# Fitting a nanobody to glutamate racemase

This site on glutamate racemase from Caldisericota mixes phenylalanine and leucine side chains with acidic ones. A binder has to cover the nonpolar surface while leaving the neighboring carboxylates either water or a polar partner.

Target sequence: MANPKPIGIFDSGVGGLSVVRSIRKVLPNENIIYVGDLKHFPYGTKTEEEVKTFAKNITKFLISQGVKLIIVACNTVSSIAMDDLRVLAKPIEVIGMIQSGAEYAVKTTKIKKVGVISTPLTARKHAYKNEIKKLDSSIEVFEVGSQELVNLVEDGVSFNDYACALAREKLEEPLSNGIDTLVLGCTHFPFLYKVVKNVVGEKVEVIDPAEYIAIRTVEYLKEIGENKDSQKTVFYTTYDKDSFKEKLSLFLDIENPEVYEVDI

Starting nanobody (VHH): QVQLQESGGGLVQPGGSLRLSCAASGSISSINKMGWYRQTPGNQRELVATINTLFPPKYADSLKGRFTISRENAENTVYLQMNSLKPEDTAIYYCKYLKLVSADDVAAYWGQGTQVTVSS

Backbone model:
């Protein structure tokens, strides 16, 4: 069954490009449309109603482009707007980061003890805990937030003794409770994978929700069909096309990317 | 802030070789892209070669086989080995460092440039 319609992916910024990379790795022939809403970045400083409005407008744009699937690569949108977007996009399926991370954790844990490290806001809202419990209420979830680890990534730290000591402190509670799985619940934390893995050891599986989104997409395309023709990836940004092109080159191996600036 | 120190430029005869070096210091990121660009008077900087944490090295098509970019393991120094140099390779060679500064933002830094002159 052939289906040449594109997969639509969006985020408030460039962090969702990790999802684009994961999809291209396992589904190299799929057409992709990516939207980075840089005009309204960052979403973390916006009201929930503002974020819902931005996400709905992007979703309408993606629908107008004829997408067959929408992937919400933004953790903020995934935590507050998924029901609204699913109603809006019907019958187009909408896949989110938090639901995907929760599914991955449920399928990965063997002893039903799962840690999550995220931003303080995500942890205070219990976003991953709530989703994991919906899937399997017997799983114990130890969710912690760390702005300090976010700040280390932003300062360019990938591995050093200070980062390991800080991660060990933040992960003390999950580890002392005997977790076997740790979810990287923020787009910053895959950049600290080496630090996190050093701290939690080889017996704790460290998982990235972006990897599972790619797996979920493969399974879903069995129902609606894959692209059999030549691949095309198109990028839209709501602000500063040239700056966006520069940022793409860090995350994706694409020469002369097709980038457009749009008013959404 | 990232500081870039370039070295290895100079005067060479056609057919000769040079090795450029670029050392990065300061706020270093393990997720980065480093590379060499060159510029002749009146023209925009053009790509020579890049090396990325995530991807294999890339080269301008016209320079494949003559130039090799490399990086020392766990080092913030990249090298450009330039062989079989031609007069048209005469340019200022700039090192560029591209780093992740947040989950959603990236910063670029440029070196001061090093002159390469190929003449008989």

All structures and binding changes here are computed rather than measured, reflecting how a model judges each variant's interface. Positions are numbered sequentially, without an antibody scheme.

At the start, binder I31, F55, L100 and V106 lie against a patch that includes target F191, L250 and F251. Binder K58, K96 and D105 form salt bridges with target D253, E246 and K247, respectively.

## L to Y at position 98

Changing L to Y at position 98, in CDR3, is predicted to impair binding. Binder L98 rests against target E246, whereas the tyrosine candidate has no reliable placement. The larger, stiffer ring may not fit there. The starting design remains the running best.

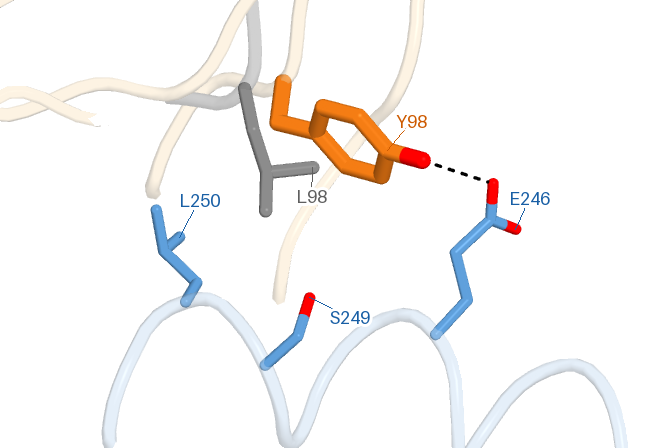
L to Y at position 98, with the old side chain gray, the new one orange, and target E246, S249 and L250 blue. Each close-up shows one of several predicted models, with close polar atoms joined by dashes; the text follows the consensus of the predictions, so the two can differ.

## S to K at position 30, F to W at position 55

With S to K at position 30 in CDR1 and F to W at position 55 in CDR2, predicted affinity is about unchanged. Binder S30 only grazes the target, while F55 lies on target F251, L252 and D253. The candidate's pose is uncertain, so contacts cannot explain the tie. Neither edit is kept.

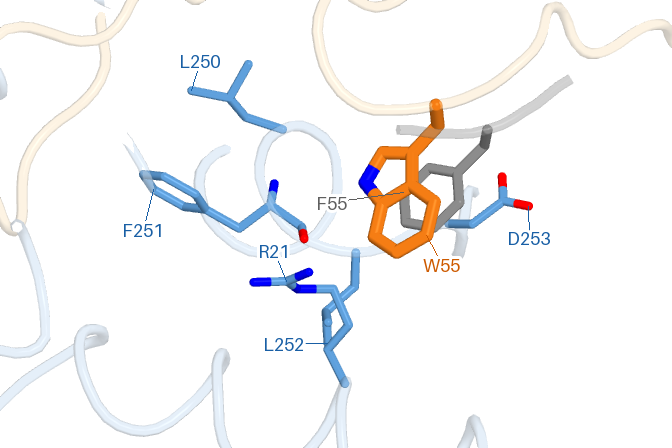
F to W at position 55, with target R21, L250, F251, L252 and D253.

## K to M at position 58

The candidate with K to M at position 58, in CDR2, comes out far ahead in the prediction and becomes the running best. Lysine's salt bridge with target D253 gives way to methionine packing along D253 and E255.

Elsewhere, binder S30 and K33 gain hydrogen bonds to the backbones of target G156 and S249, respectively. Binder D104 loses a hydrogen bond to target G15 but escapes the like charge of target D11. A flexible, neutral side chain may let the whole nanobody settle differently, outweighing the lost ion pair.

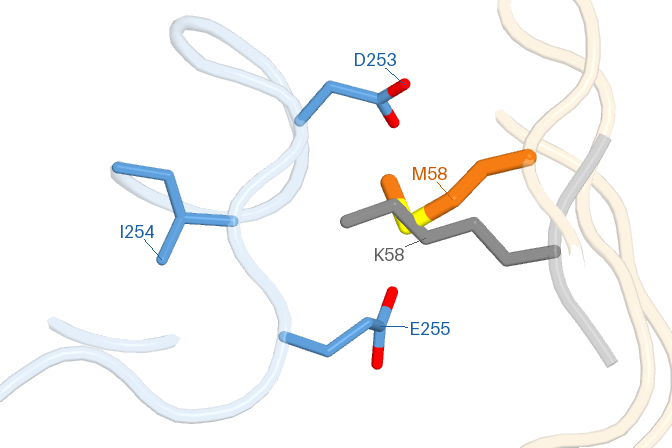
K to M at position 58, with target D253, I254 and E255.

## K to T at position 33

Predicted affinity falls sharply with K to T at position 33, in CDR1, and the edit is dropped. Binder K33 hydrogen-bonds to the backbone and side chain of target S249 and forms salt bridges with D253 and E255. The threonine candidate cannot be placed with confidence. Its short, neutral side chain probably cannot take over these interactions.

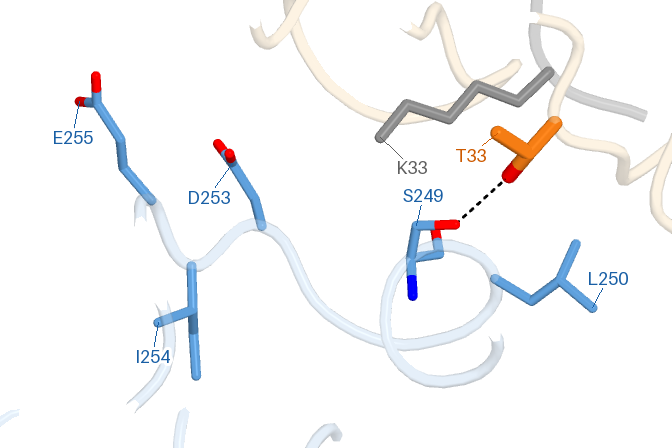
K to T at position 33, with target S249, L250, D253, I254 and E255.

## S to A at position 102, A to R at position 103

Together, S to A at position 102 and A to R at position 103 are favored by the calculation, and both CDR3 edits join the running best. Position 102 keeps its backbone hydrogen bond with target E154. Where binder A103 only brushes E154, arginine reaches target P42. Binder D104 gains a hydrogen bond to target H188, though it also approaches the negative charge of E154. Packing by the long arginine is a plausible benefit, but this comparison does not separate the edits.

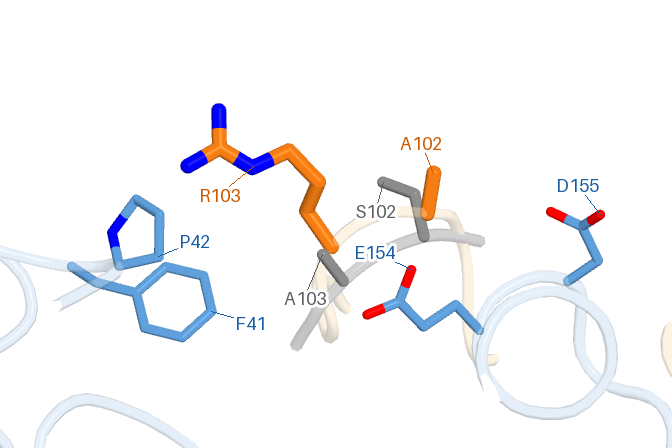
S to A at position 102 and A to R at position 103, with target F41, P42, E154 and D155.

## K to L at position 33

A candidate carrying K to L at position 33 is predicted to bind far worse, so lysine stays. No dependable pose emerges, and a leucine side chain cannot reproduce the polar links to target S249, D253 and E255. Taken with threonine, this suggests a need for reach and positive charge.

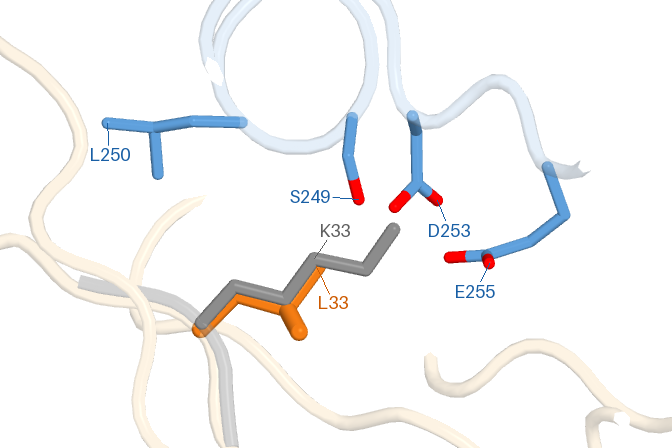
K to L at position 33, overlaid on the earlier pose, with target S249, L250, D253 and E255.

## T to S at position 53

Changing T to S at position 53, in CDR2, is predicted to improve binding and is carried forward. Neither residue touches the target consistently, and binder L100 loses its packing against target E154. The contacts do not explain the gain, although removing a methyl group could ease the loop's conformation.

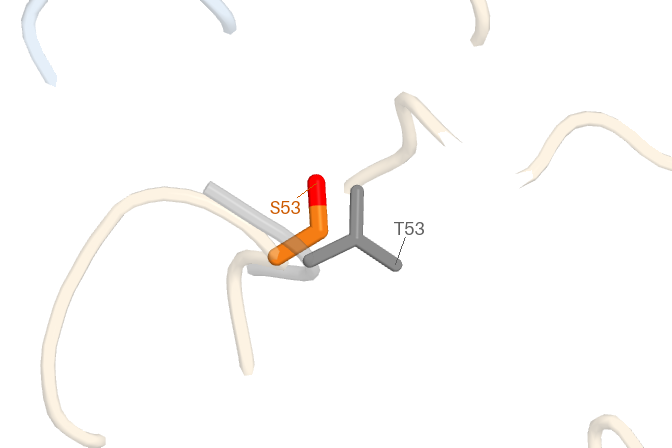
T to S at position 53, with no target residue near enough to draw.

## R to G at position 103

The edit R to G at position 103 is strongly disfavored by the calculation and is discarded. The backbone hydrogen bond to target E154 survives, but arginine's packing, now against target F41, disappears. Binder Y37, N52 and L54 also lose packing against target E255, D253 and F251, respectively. Removing the side chain and loosening CDR3 may disturb distant parts of the interface.

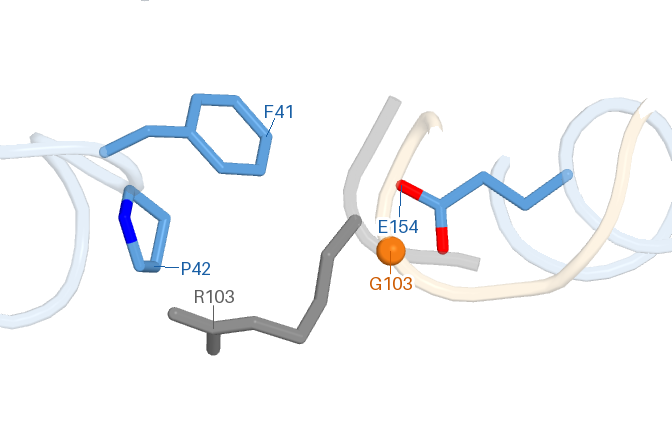
R to G at position 103, with target F41, P42 and E154.

## A to K at position 108

With A to K at position 108, in CDR3, the candidate comes out behind in the prediction, and alanine stays. Lysine preserves the packing against target E246 and adds a salt bridge to it, but binder L98 loses contact with target E246 and L250. Since binder K96 already pairs with E246, another positive charge may add too little to repay that loss.

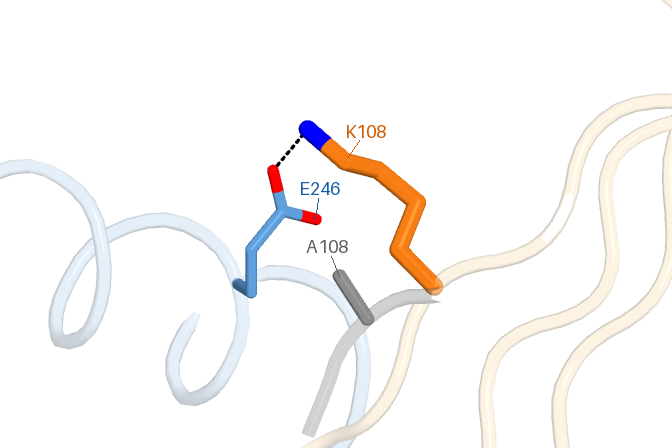
A to K at position 108, with target E246.

## I to Y at position 31, L to V at position 54

Combining I to Y at position 31 in CDR1 with L to V at position 54 in CDR2 greatly lowers predicted affinity, and neither is kept. Both original residues touch target F191, and binder L54 also meets target F251. The new pose is unresolved. Tyrosine could crowd this patch or valine could fall short of it, and either edit might be responsible.

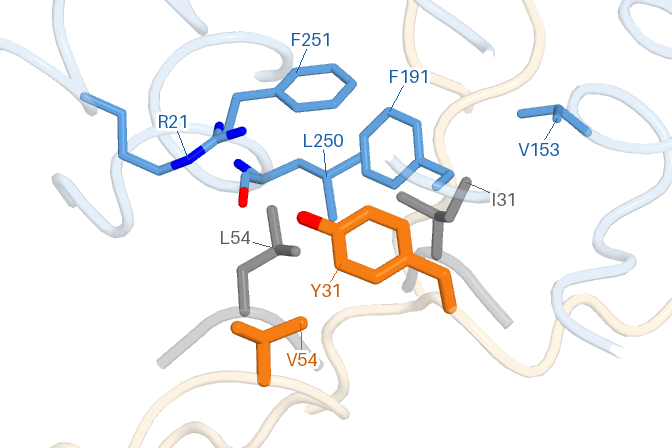
I to Y at position 31 and L to V at position 54, overlaid on the earlier pose, with target R21, V153, F191, L250 and F251.

## I to V at position 31, K to E at position 33

The pairing of I to V at position 31 and K to E at position 33 is predicted to bind much worse and is set aside. The model finds no convincing arrangement. Valine shortens the side chain facing target F191, while glutamate would put a negative charge beside target D253 and E255. Repulsion fits the other results at position 33, but the valine's share is unknown.

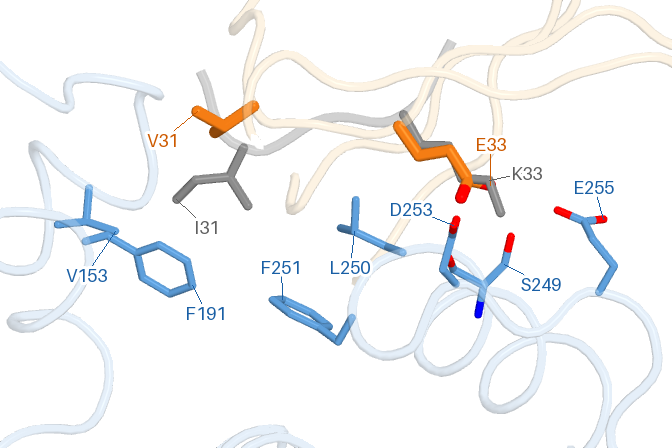
I to V at position 31 and K to E at position 33, overlaid on the earlier pose, with target residues including F191, S249, D253 and E255.

## D to S at position 104

The calculation puts D to S at position 104, in CDR3, about level with the running best, which keeps aspartate. Serine retains the hydrogen bond to target H188, gives up packing against V14, and replaces the like-charge approach to E154 with a backbone hydrogen bond. Binder S29 and L54 gain hydrogen bonds to target G156 and R21, respectively. Gains and losses may cancel, and the negative charge appears dispensable.

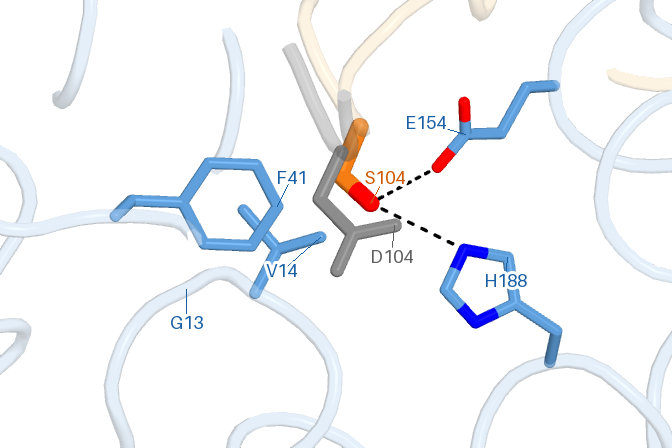
D to S at position 104, with target G13, V14, F41, E154 and H188.

## M to R at position 58, D to G at position 104

Predicted affinity falls steeply when M to R at position 58 accompanies D to G at position 104, so both are dropped. Arginine forms a salt bridge with target D253 but loses methionine's contact with E255. Glycine gives up the hydrogen bond to target H188 and only skims V14. Binder N52 and L54 lose packing, although L100 regains target E154. Either edit could account for the decline.

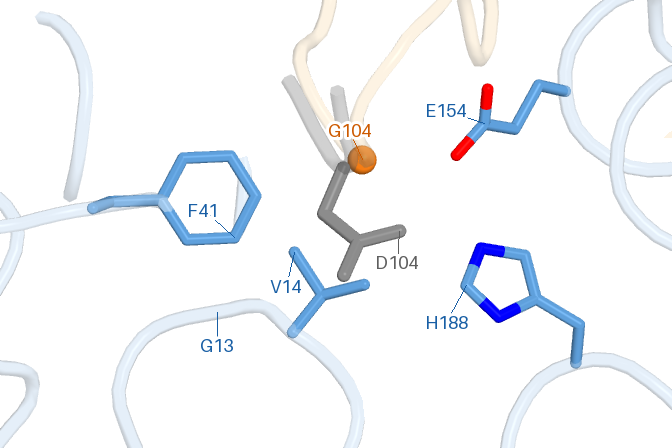
D to G at position 104, with target G13, V14, F41, E154 and H188.

## K to W at position 99, V to K at position 101

The CDR3 edits K to W at position 99 and V to K at position 101 come out far behind in the prediction and are not adopted. The original residues make only glancing contact with target L250 and E154, respectively, and the candidate has no trustworthy pose. Contacts leave the result unexplained, though the loop's shape may be affected.

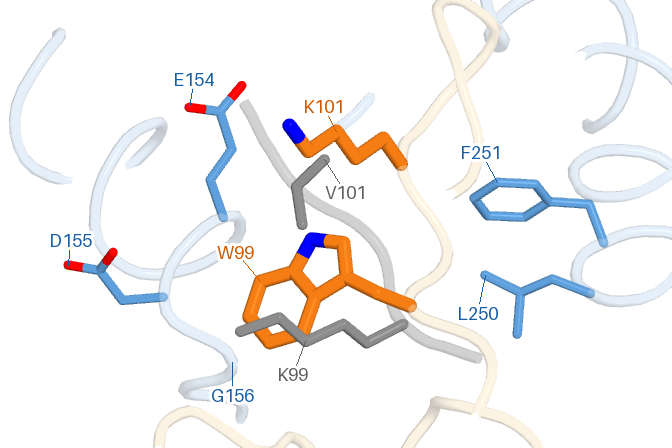
K to W at position 99 and V to K at position 101, overlaid on the earlier pose, with target E154, D155, G156, L250 and F251.

## I to L at position 31, V to I at position 106

Making I to L at position 31 alongside V to I at position 106 is predicted to impair binding severely, leaving the running best unchanged. Binder I31 meets target F191, and V106 in CDR3 nestles among target E246, K247, L250 and F251. The candidate's placement is uncertain. Both edits preserve nonpolar character, which suggests that shape matters at one or both positions.

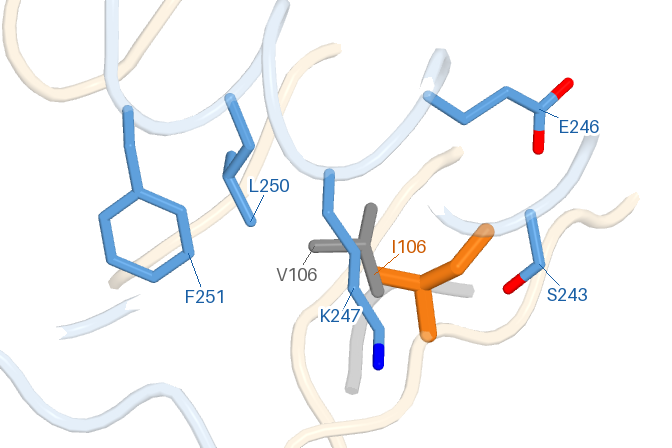
V to I at position 106, with target S243, E246, K247, L250 and F251.

## R to Y at position 103

The calculation heavily disfavors R to Y at position 103, and arginine is retained. Binder R103 lies against target F41 and bonds through its backbone to target E154, while tyrosine yields no settled pose. Considering alanine and glycine too, the position seems to suit a long, flexible side chain, perhaps helped by positive charge.

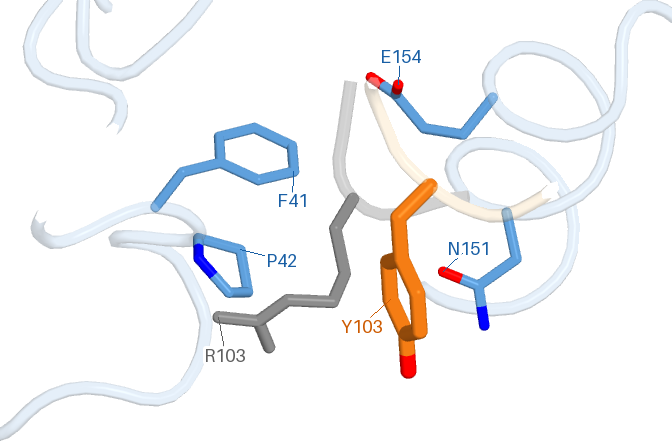
R to Y at position 103, with target F41, P42, N151 and E154.

## The resulting design

The overall best carries T to S at position 53, K to M at position 58, S to A at position 102 and A to R at position 103. It is predicted to bind far better than the start, with a confidently modelled interface.

Final sequence: QVQLQESGGGLVQPGGSLRLSCAASGSISSINKMGWYRQTPGNQRELVATINSLFPPMYADSLKGRFTISRENAENTVYLQMNSLKPEDTAIYYCKYLKLVARDDVAAYWGQGTQVTVSS

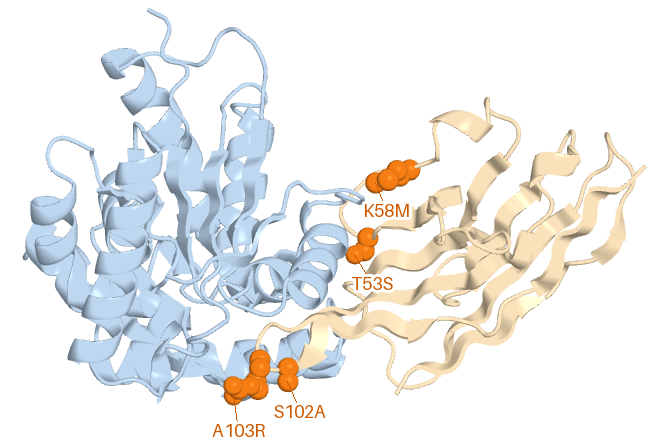
The final complex, with the target pale blue, the binder pale orange and side chains that differ from the start as orange spheres.

## What this target wants from a binder

The predictions favor closely fitted nonpolar side chains over target F191, L250 and F251, supplied by binder I31, L54, F55, L98, L100 and V106. Beside target D253 and E255, they favor lysine at binder position 33 for salt bridges and methionine at 58 for packing. Binder K96 pairs with target E246, and binder S30 bonds to the backbone of target G156.

They also favor arginine at binder position 103 near target F41 and P42, serine at 53 and alanine at 108. Position 104 accepts aspartate or serine, both hydrogen-bonding to target H188.

The predictions argue against replacing binder K33, placing tyrosine at 98 or 103, or cutting 103 back to glycine. Even conservative edits over the nonpolar patch call for caution, as does any added salt bridge that costs existing packing.